# A minibinder for an alphaproteobacterial endonuclease domain

The target is an endonuclease domain-containing protein from Alphaproteobacteria.

Target sequence: MTGDARARHLRRTATDAERRFWGWVRDRRFLGLKFRRQERVDRYIADFICPEMNLIVEIDGSQHNPVVDATRTAALERAGFTVLRFDNHYVLTNRDGVLRDLAHRIGRYAEYMRGVEGMVPATPVTIVRPVRARVGK

Starting binder, 70 residues: MKKLSKKQKKKIKKILKKMVKRNPKSKAYHELLEQFKEDPEDFVKGLLKVYKEKPQLLNKDLKKIIKIIQ

In silico complex, binder last:
């Protein structure tokens, strides 16, 4: 893959991830929340914004310097927003994980999981959790 | 909140301009300079966060800026 072909592939992958995420949240599809895309905040254009939750979601297709990214985040936080970044590959490969993480960060994980579990399976699911903290010992 | 003095701002801007001059095609270095000119305090917050969490990602010029801030 040539340098130009690699760059076009990376740009296409970033656009695909953004398109995928938008499909999950547009039209109040995610917890009834209104998302907007490509909205100006301060001197930056945010990938996605949910004003009701003071939330910005950025899909990491950026090849910016880490200080550039951290300075951008500082500006967006000063404007009153919580900033979440999801990796392009993660968005493209694990919808349920991204949406669970998003619900968790905005404090609505239980509500999200109830919606997912509201599709009743024919067979009960057994959940095995590793024990991380002692209880009742 | 730590505010930069005029002397510190001048020193930091000079370093950023040299970074751009040495690599004029770097979009990142141009953006660092523009971010600093727009809001030095946001820039400092961003730089210190990277220094605290992943200092190995900072080049020597950015580490010089850390010394000026501290």
């Amino acid at each position: 893959m040539t340098g130009d072909a690699r760059a076009r592939h990376l740009r296409r992958t970033a656009t695909d991830a953004e398109r995928r995420f938008w499909g999950w949240v547009r039209d109040r599809r995610f917890l009834g929340l209104k998302f907007r895309r490509q909205e100006r905040v301060d001197r930056y254009i945010a990938d996605f914004i949910c004003p009701e939750m003071n939330l910005i979601v950025e899909i990491d297709g950026s090849q910016h310097n880490p200080v550039v990214d951290a300075t951008r985040t500082a500006a967006l936080e000063r404007a009153g927003f919580t900033v979440l970044r999801f990796d392009n590959h993660y968005v493209l490969t694990n919808r349920d994980g991204v949406l669970r993480d998003l619900a968790h960060r905005i404090g609505r994980y239980a509500e999200y999981m109830r919606g997912v579990e509201g599709m009743v399976p024919a067979t009960p699911v057994t959940i095995v959790r590793p024990v991380r903290a002692r209880v009742g010992k | 909140m730590k505010k930069l003095s005029k002397k510190q701002k001048k020193k930091i801007k000079k370093i950023l301009k040299k970074m751009v001059k040495r690599n004029p095609k770097s979009k990142a270095y141009h953006e660092l300079l523009e971010q600093f000119k727009e809001d030095p305090e946001d820039f400092v917050k961003g730089l210190l966060k990277v220094y605290k969490e992943k200092p190995q990602l900072l080049n020597k010029d950015l580490k010089k800026i850390i010394k000026i801030i501290q």

Nothing here rests on measurement; every structure and every effect on binding is a prediction.

## Helices 2 and 3 and the binder's loops

The first design combines E31L, Q35I, D42Y and F43H. What these changes produce is weaker predicted binding than at the start. In the starting binder, E31 and Q35 on helix 2 make a salt bridge with the target's R43 and hydrogen bonds to its Y44 and the backbone of its V68. D42, on helix 3, pairs with the target's R78. These polar links all vanish, and the binder settles differently, with L31 against the target's A70, and I35 and Y42 against its P66 and V67. Such links may help fix the binder's orientation, though no single change can be blamed. The starting binder remains the working design.

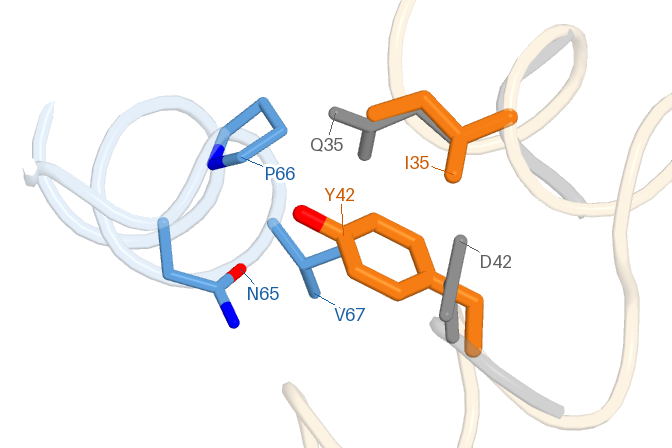
Q35I and D42Y near the target's N65, P66 and V67, with the old binder laid onto the new pose, old side chains gray, new ones orange and target residues blue. Only one of the repeated predictions is pictured each time, with dashes for its possible hydrogen bonds; the description keeps to bonds found in a majority of the models.

Should D39E be adopted, in the loop between helices 2 and 3, the target is expected to be held more tightly. D39 forms a salt bridge with the target's R78, whereas the longer glutamate only grazes it. Meanwhile, the binder's D42 no longer lies close to the like charge of the target's own D42. Relief of that repulsion may outweigh the lost bridge. D39E enters the working design.

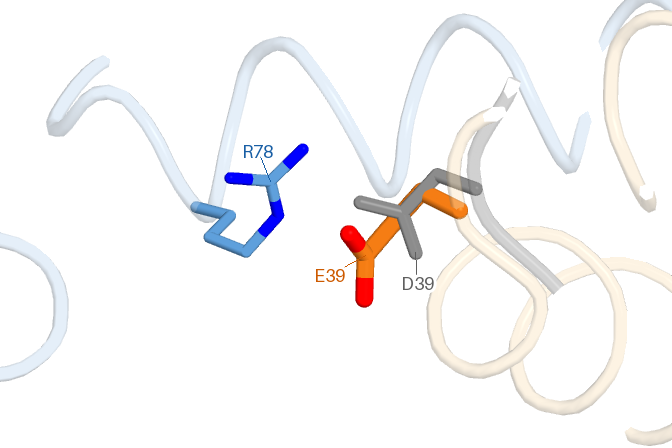
D39E beside the target's R78.

Per the model, the combination of E34D, E38A, E39N and L57K probably boosts affinity for the target. The contacts hardly differ: positions 34 and 39 still brush the target's R43 and R78, respectively, A38 rests against R43 as the glutamate did, and K57 takes over from leucine against the target's P66. The binder becomes less negative overall, but the contacts do not explain the gain or single out its source. All four changes are carried forward.

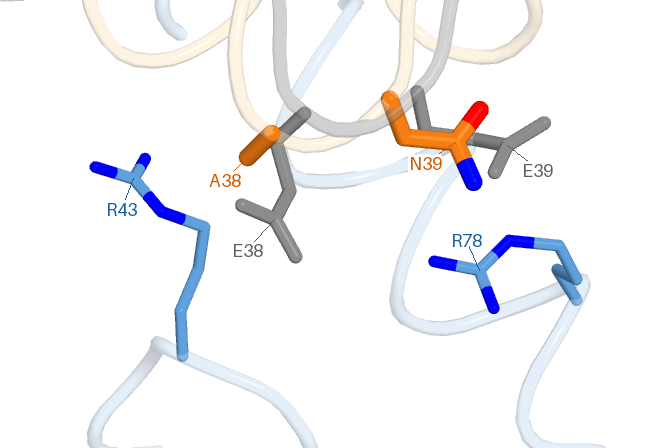
E38A and E39N with the target's R43 and R78.

With L32G, N39W, F43Q and V50M, predicted binding comes out far weaker than for the working design. The model finds no reliable placement for this binder. Beforehand, L32 lies against the target's V67 and V68, and V50 against its P66 and V67, forming a nonpolar patch. Glycine removes the leucine's share of that patch and tends to destabilize a helix, while methionine may crowd the site. These are only possibilities, since the changes come together. None is kept.

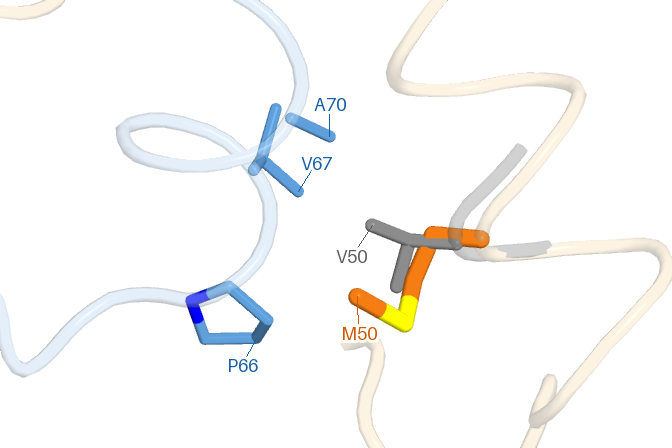
V50M near the target's P66, V67 and A70, with the variant laid onto the earlier design's pose.

It seems from the model that the design bearing E31Q, D42I, G46Q and V50M binds far less strongly than the working design. Its position on the target is uncertain. Neutral residues at 31 and 42 cannot make the salt bridges to the target's R43 and R78, and larger side chains arrive at 46 and 50 on helix 3, facing the target's helix. Lost charge pairing and crowding could both contribute. The working design stands.

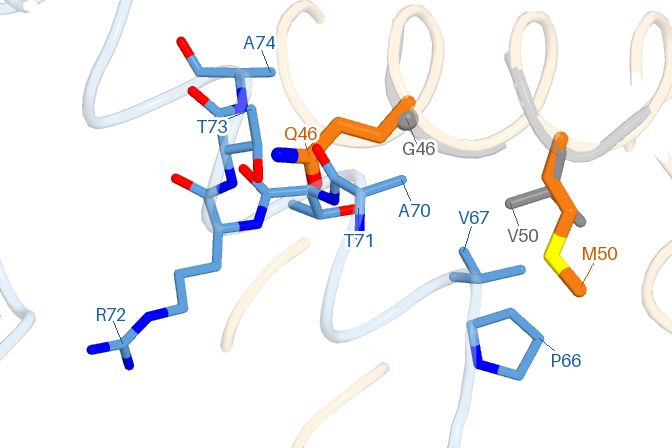
V50M and G46Q near the target's P66, V67 and A70 through A74, with the variant superposed on the earlier pose.

## Side chains along helices 3 and 1

According to the prediction, G46T makes the binder much worse at holding the target. G46 makes only glancing contact with the target's A70 and T71. Threonine presses against both and adds a hydrogen bond to T71, which looks attractive locally. Yet the binder's A38 loses touch with the target's R43, and the binder's D42 with the target's A74 and A75. The added side chain probably acts as a wedge where glycine lets the helices approach closely. Glycine stays.

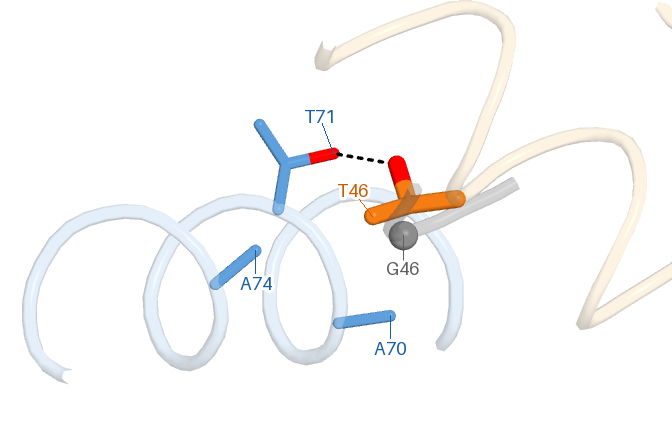
G46T with the target's A70, T71 and A74.

What G46Q produces on its own is much weaker computed binding. The glutamine reaches the target's A70, T71 and A74, and the binder's F43 now leans on the target's V67. In exchange, the binder's D42 comes away from A74 and A75, and its K45 from A74. A flexible side chain apparently finds no more room here than a branched one. The change is dropped, and it could alone account for much of the loss in the earlier combination containing it.

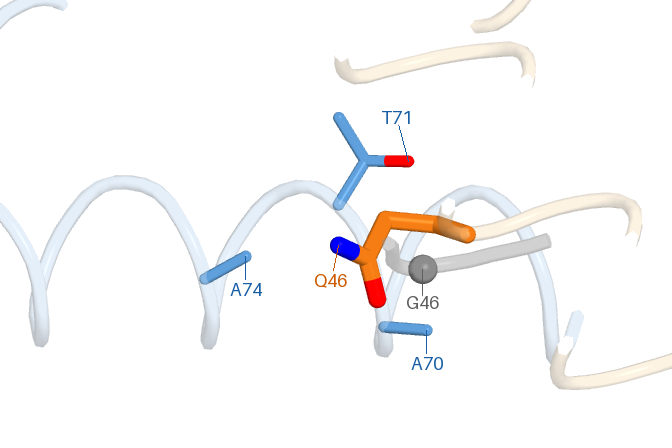
G46Q with the target's A70, T71 and A74.

Should K45I be adopted, the model has the target held about equally tightly. Lysine and isoleucine both rest against the target's A74. Alanine offers only a methyl group, which the hydrocarbon stretch of a lysine can presumably cover as well as an isoleucine can, so the charge seems incidental. The working design keeps K45.

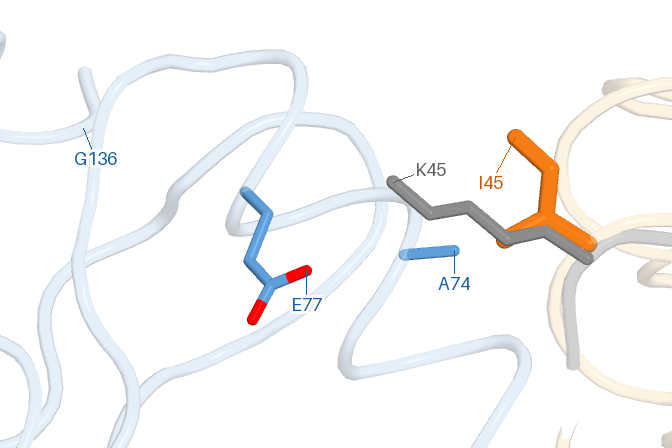
K45I near the target's A74, E77 and G136.

Per the model, K17Q probably leaves affinity for the target about where it is. This position lies on helix 1, and neither residue makes lasting contact with the target. Exchanging one polar, helix-friendly side chain for another away from the interface would be expected to matter little. The change is not carried forward.

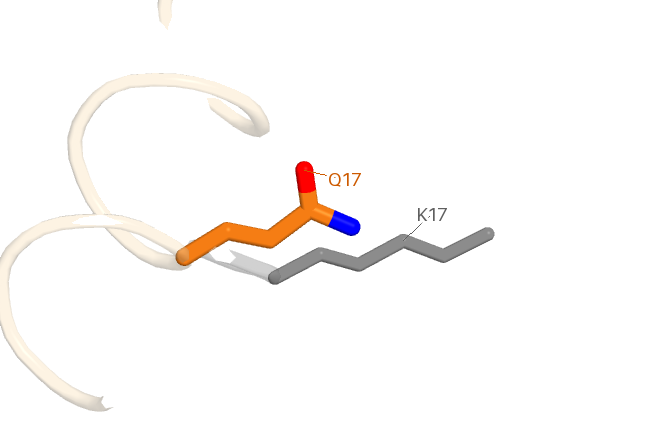
K17Q, with no target residue close enough to be drawn.

With G46I, computed binding comes out far weaker than for the working design. Isoleucine sits against the target's A70 and T71, and the binder's F43 again gains contact with the target's V67. However, the binder's A28 separates from the target's N65, and the binder's D42 from the target's A74 and A75. Threonine, glutamine and isoleucine all cost D42 this same packing, which suggests that the trouble at 46 is bulk, whatever the polarity. G46 is retained.

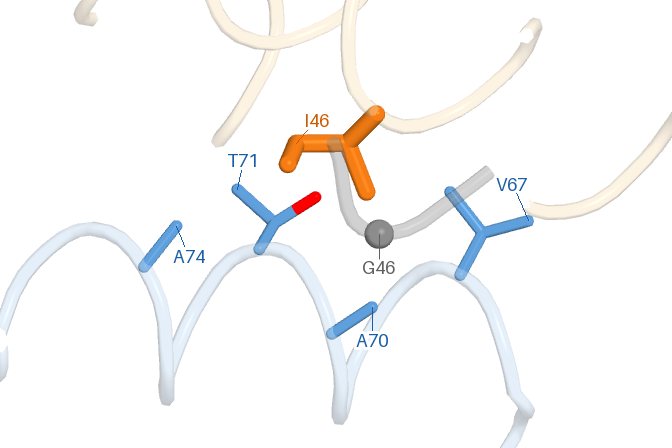
G46I among the target's V67, A70, T71 and A74.

It seems that the D42K design binds the target far less strongly, by prediction, than the working design. No dependable bound arrangement emerges. The binder's D42 nestles against the target's A74 and A75 while forming a salt bridge with its R78. Lysine would put a longer, positive side chain beside that arginine, plausibly turning attraction into repulsion, although charge and size are not separated here. The aspartate stays.

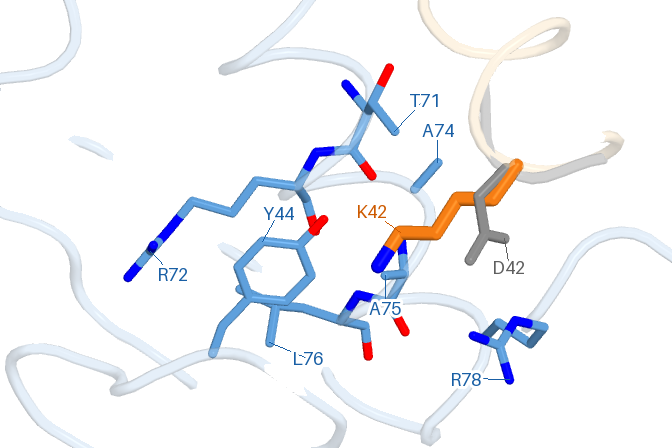
D42K near the target's Y44, T71, A74, A75 and R78, with the variant laid onto the earlier design's pose.

## Helix 2 and its neighbours

According to the prediction, Q35Y makes the binder worse at holding the target. The amide of Q35 hydrogen-bonds to the target's Y44 and to the backbone of its V68, while the side chain fits against V68 and T71. Tyrosine lies against Y44 and T71 but reproduces neither bond, and the salt bridge from the binder's E31 to the target's R43 also disappears. A rigid ring seems a poor substitute for a slim amide in this niche. Q35 remains.

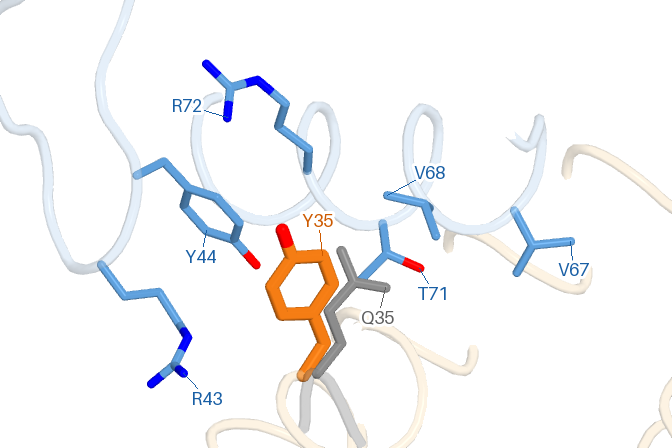
Q35Y near the target's R43, Y44, V68 and T71.

What D34H, Q35G, K45G and L58N produce together is far weaker predicted binding. The model cannot settle on how this design meets the target. D34 and the loop residue L58 only skim the target's R43 and V67, respectively, but the glycines strip away the hydrogen bonds of Q35 and the contact of K45 with the target's A74. They may also loosen helices 2 and 3. The individual effects cannot be told apart, and the set is discarded.

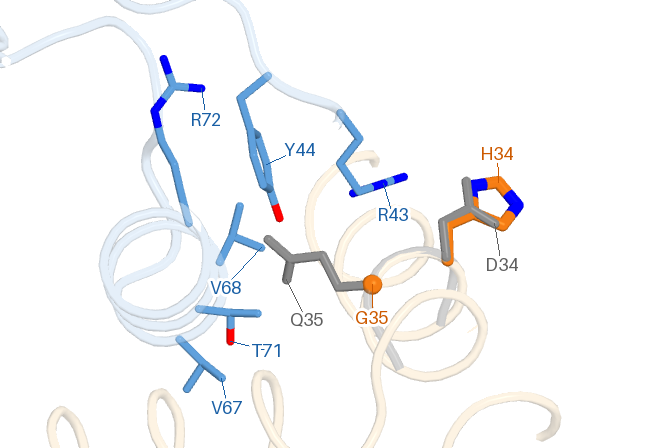
Q35G and D34H near the target's R43, Y44, V68 and T71, with the variant superposed on the earlier pose.

Should D34E, Q35M, N39L and F43M be adopted, the target is predicted to be held much more weakly. Nonpolar contact is plentiful: M35 lies against the target's Y44, V68 and T71, L39 against R43 and Y44, and M43 against T71, while E34 has no persistent partner. But methionine lacks the hydrogen bonds of Q35, and the binder's E31 loses its salt bridge to R43, which also parts from the binder's A38. Extra packing apparently does not repay those losses. The working design is unchanged.

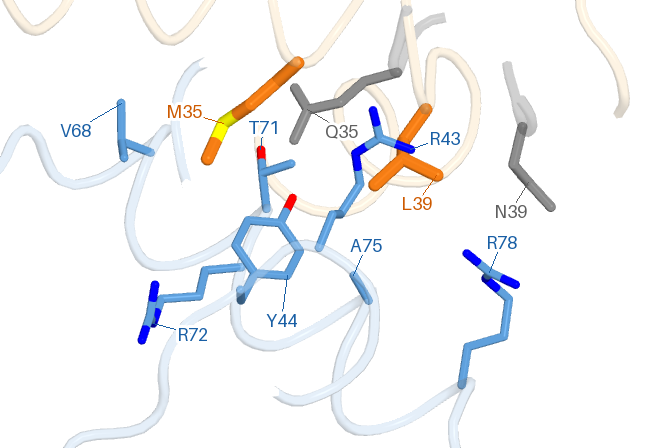
Q35M and N39L near the target's R43, Y44, V68, T71 and R78.

Per the model, D34E alone probably makes little difference to affinity. Either acid sits at the fringe of the interface, just brushing the target's R43. This suggests that position 34 explains neither the loss in the preceding design nor, by itself, the earlier gain that included E34D. The working design keeps D34.

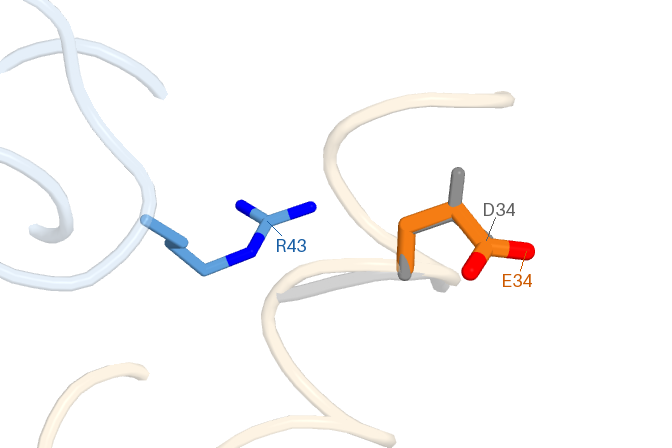
D34E beside the target's R43.

With E31K, L32G, F43Y and V50Y, modelled binding comes out far weaker than for the working design. No trustworthy complex is obtained. Lysine replaces the acidic partner of the target's R43 with a like charge, glycine again removes the leucine covering the target's V67 and V68, and tyrosine brings a large ring to the valine's place against P66 and V67. F43Y adds a hydroxyl to a residue that hardly meets the target. Any of these could contribute, and none is adopted.

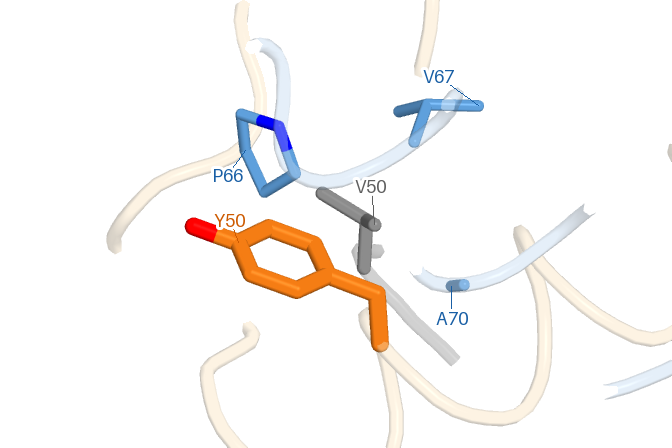
V50Y near the target's P66, V67 and A70.

## The interface as a whole

The best design differs from the start by E34D, E38A, D39N and L57K, with position 39 having passed through glutamate. It is predicted to bind far better than the starting binder, and its interface is modelled with confidence.

Final sequence: MKKLSKKQKKKIKKILKKMVKRNPKSKAYHELLDQFKANPEDFVKGLLKVYKEKPQKLNKDLKKIIKIIQ

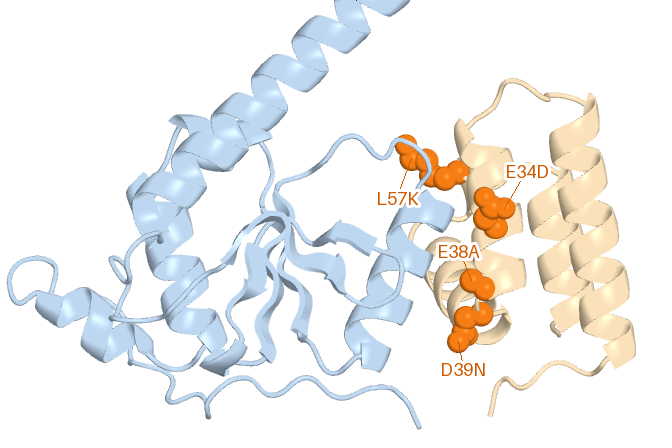
The final complex, with the target pale blue, the binder pale orange and the side chains that differ from the start as orange spheres.

The predictions favor a binder that lies closely along the target's helix from P66 to R78, with polar anchors around a nonpolar patch. The anchors are an acid at binder position 31 for the target's R43, a glutamine at 35 for Y44 and the backbone of V68, and an aspartate at 42 for R78. Single changes support the choices at 35 and 42, while E31 is only ever replaced in combinations.

The aliphatic side chains of the binder's L32, L47 and V50 cover the target's P66, V67 and V68, with A28 against N65 and K57 against P66 at the edge. Their support is mainly structural, as none is varied alone. Glycine is strongly favored at 46, opposite the target's A70 and T71.

The margins allow more freedom. Position 34 takes either acid, 45 takes lysine or isoleucine, alanine suffices at 38, and 39 needs no salt bridge to the target's R78. The predictions weigh against added bulk at 46, a lysine at 42, an aromatic ring at 35, and combinations that trade the polar anchors for more nonpolar contact.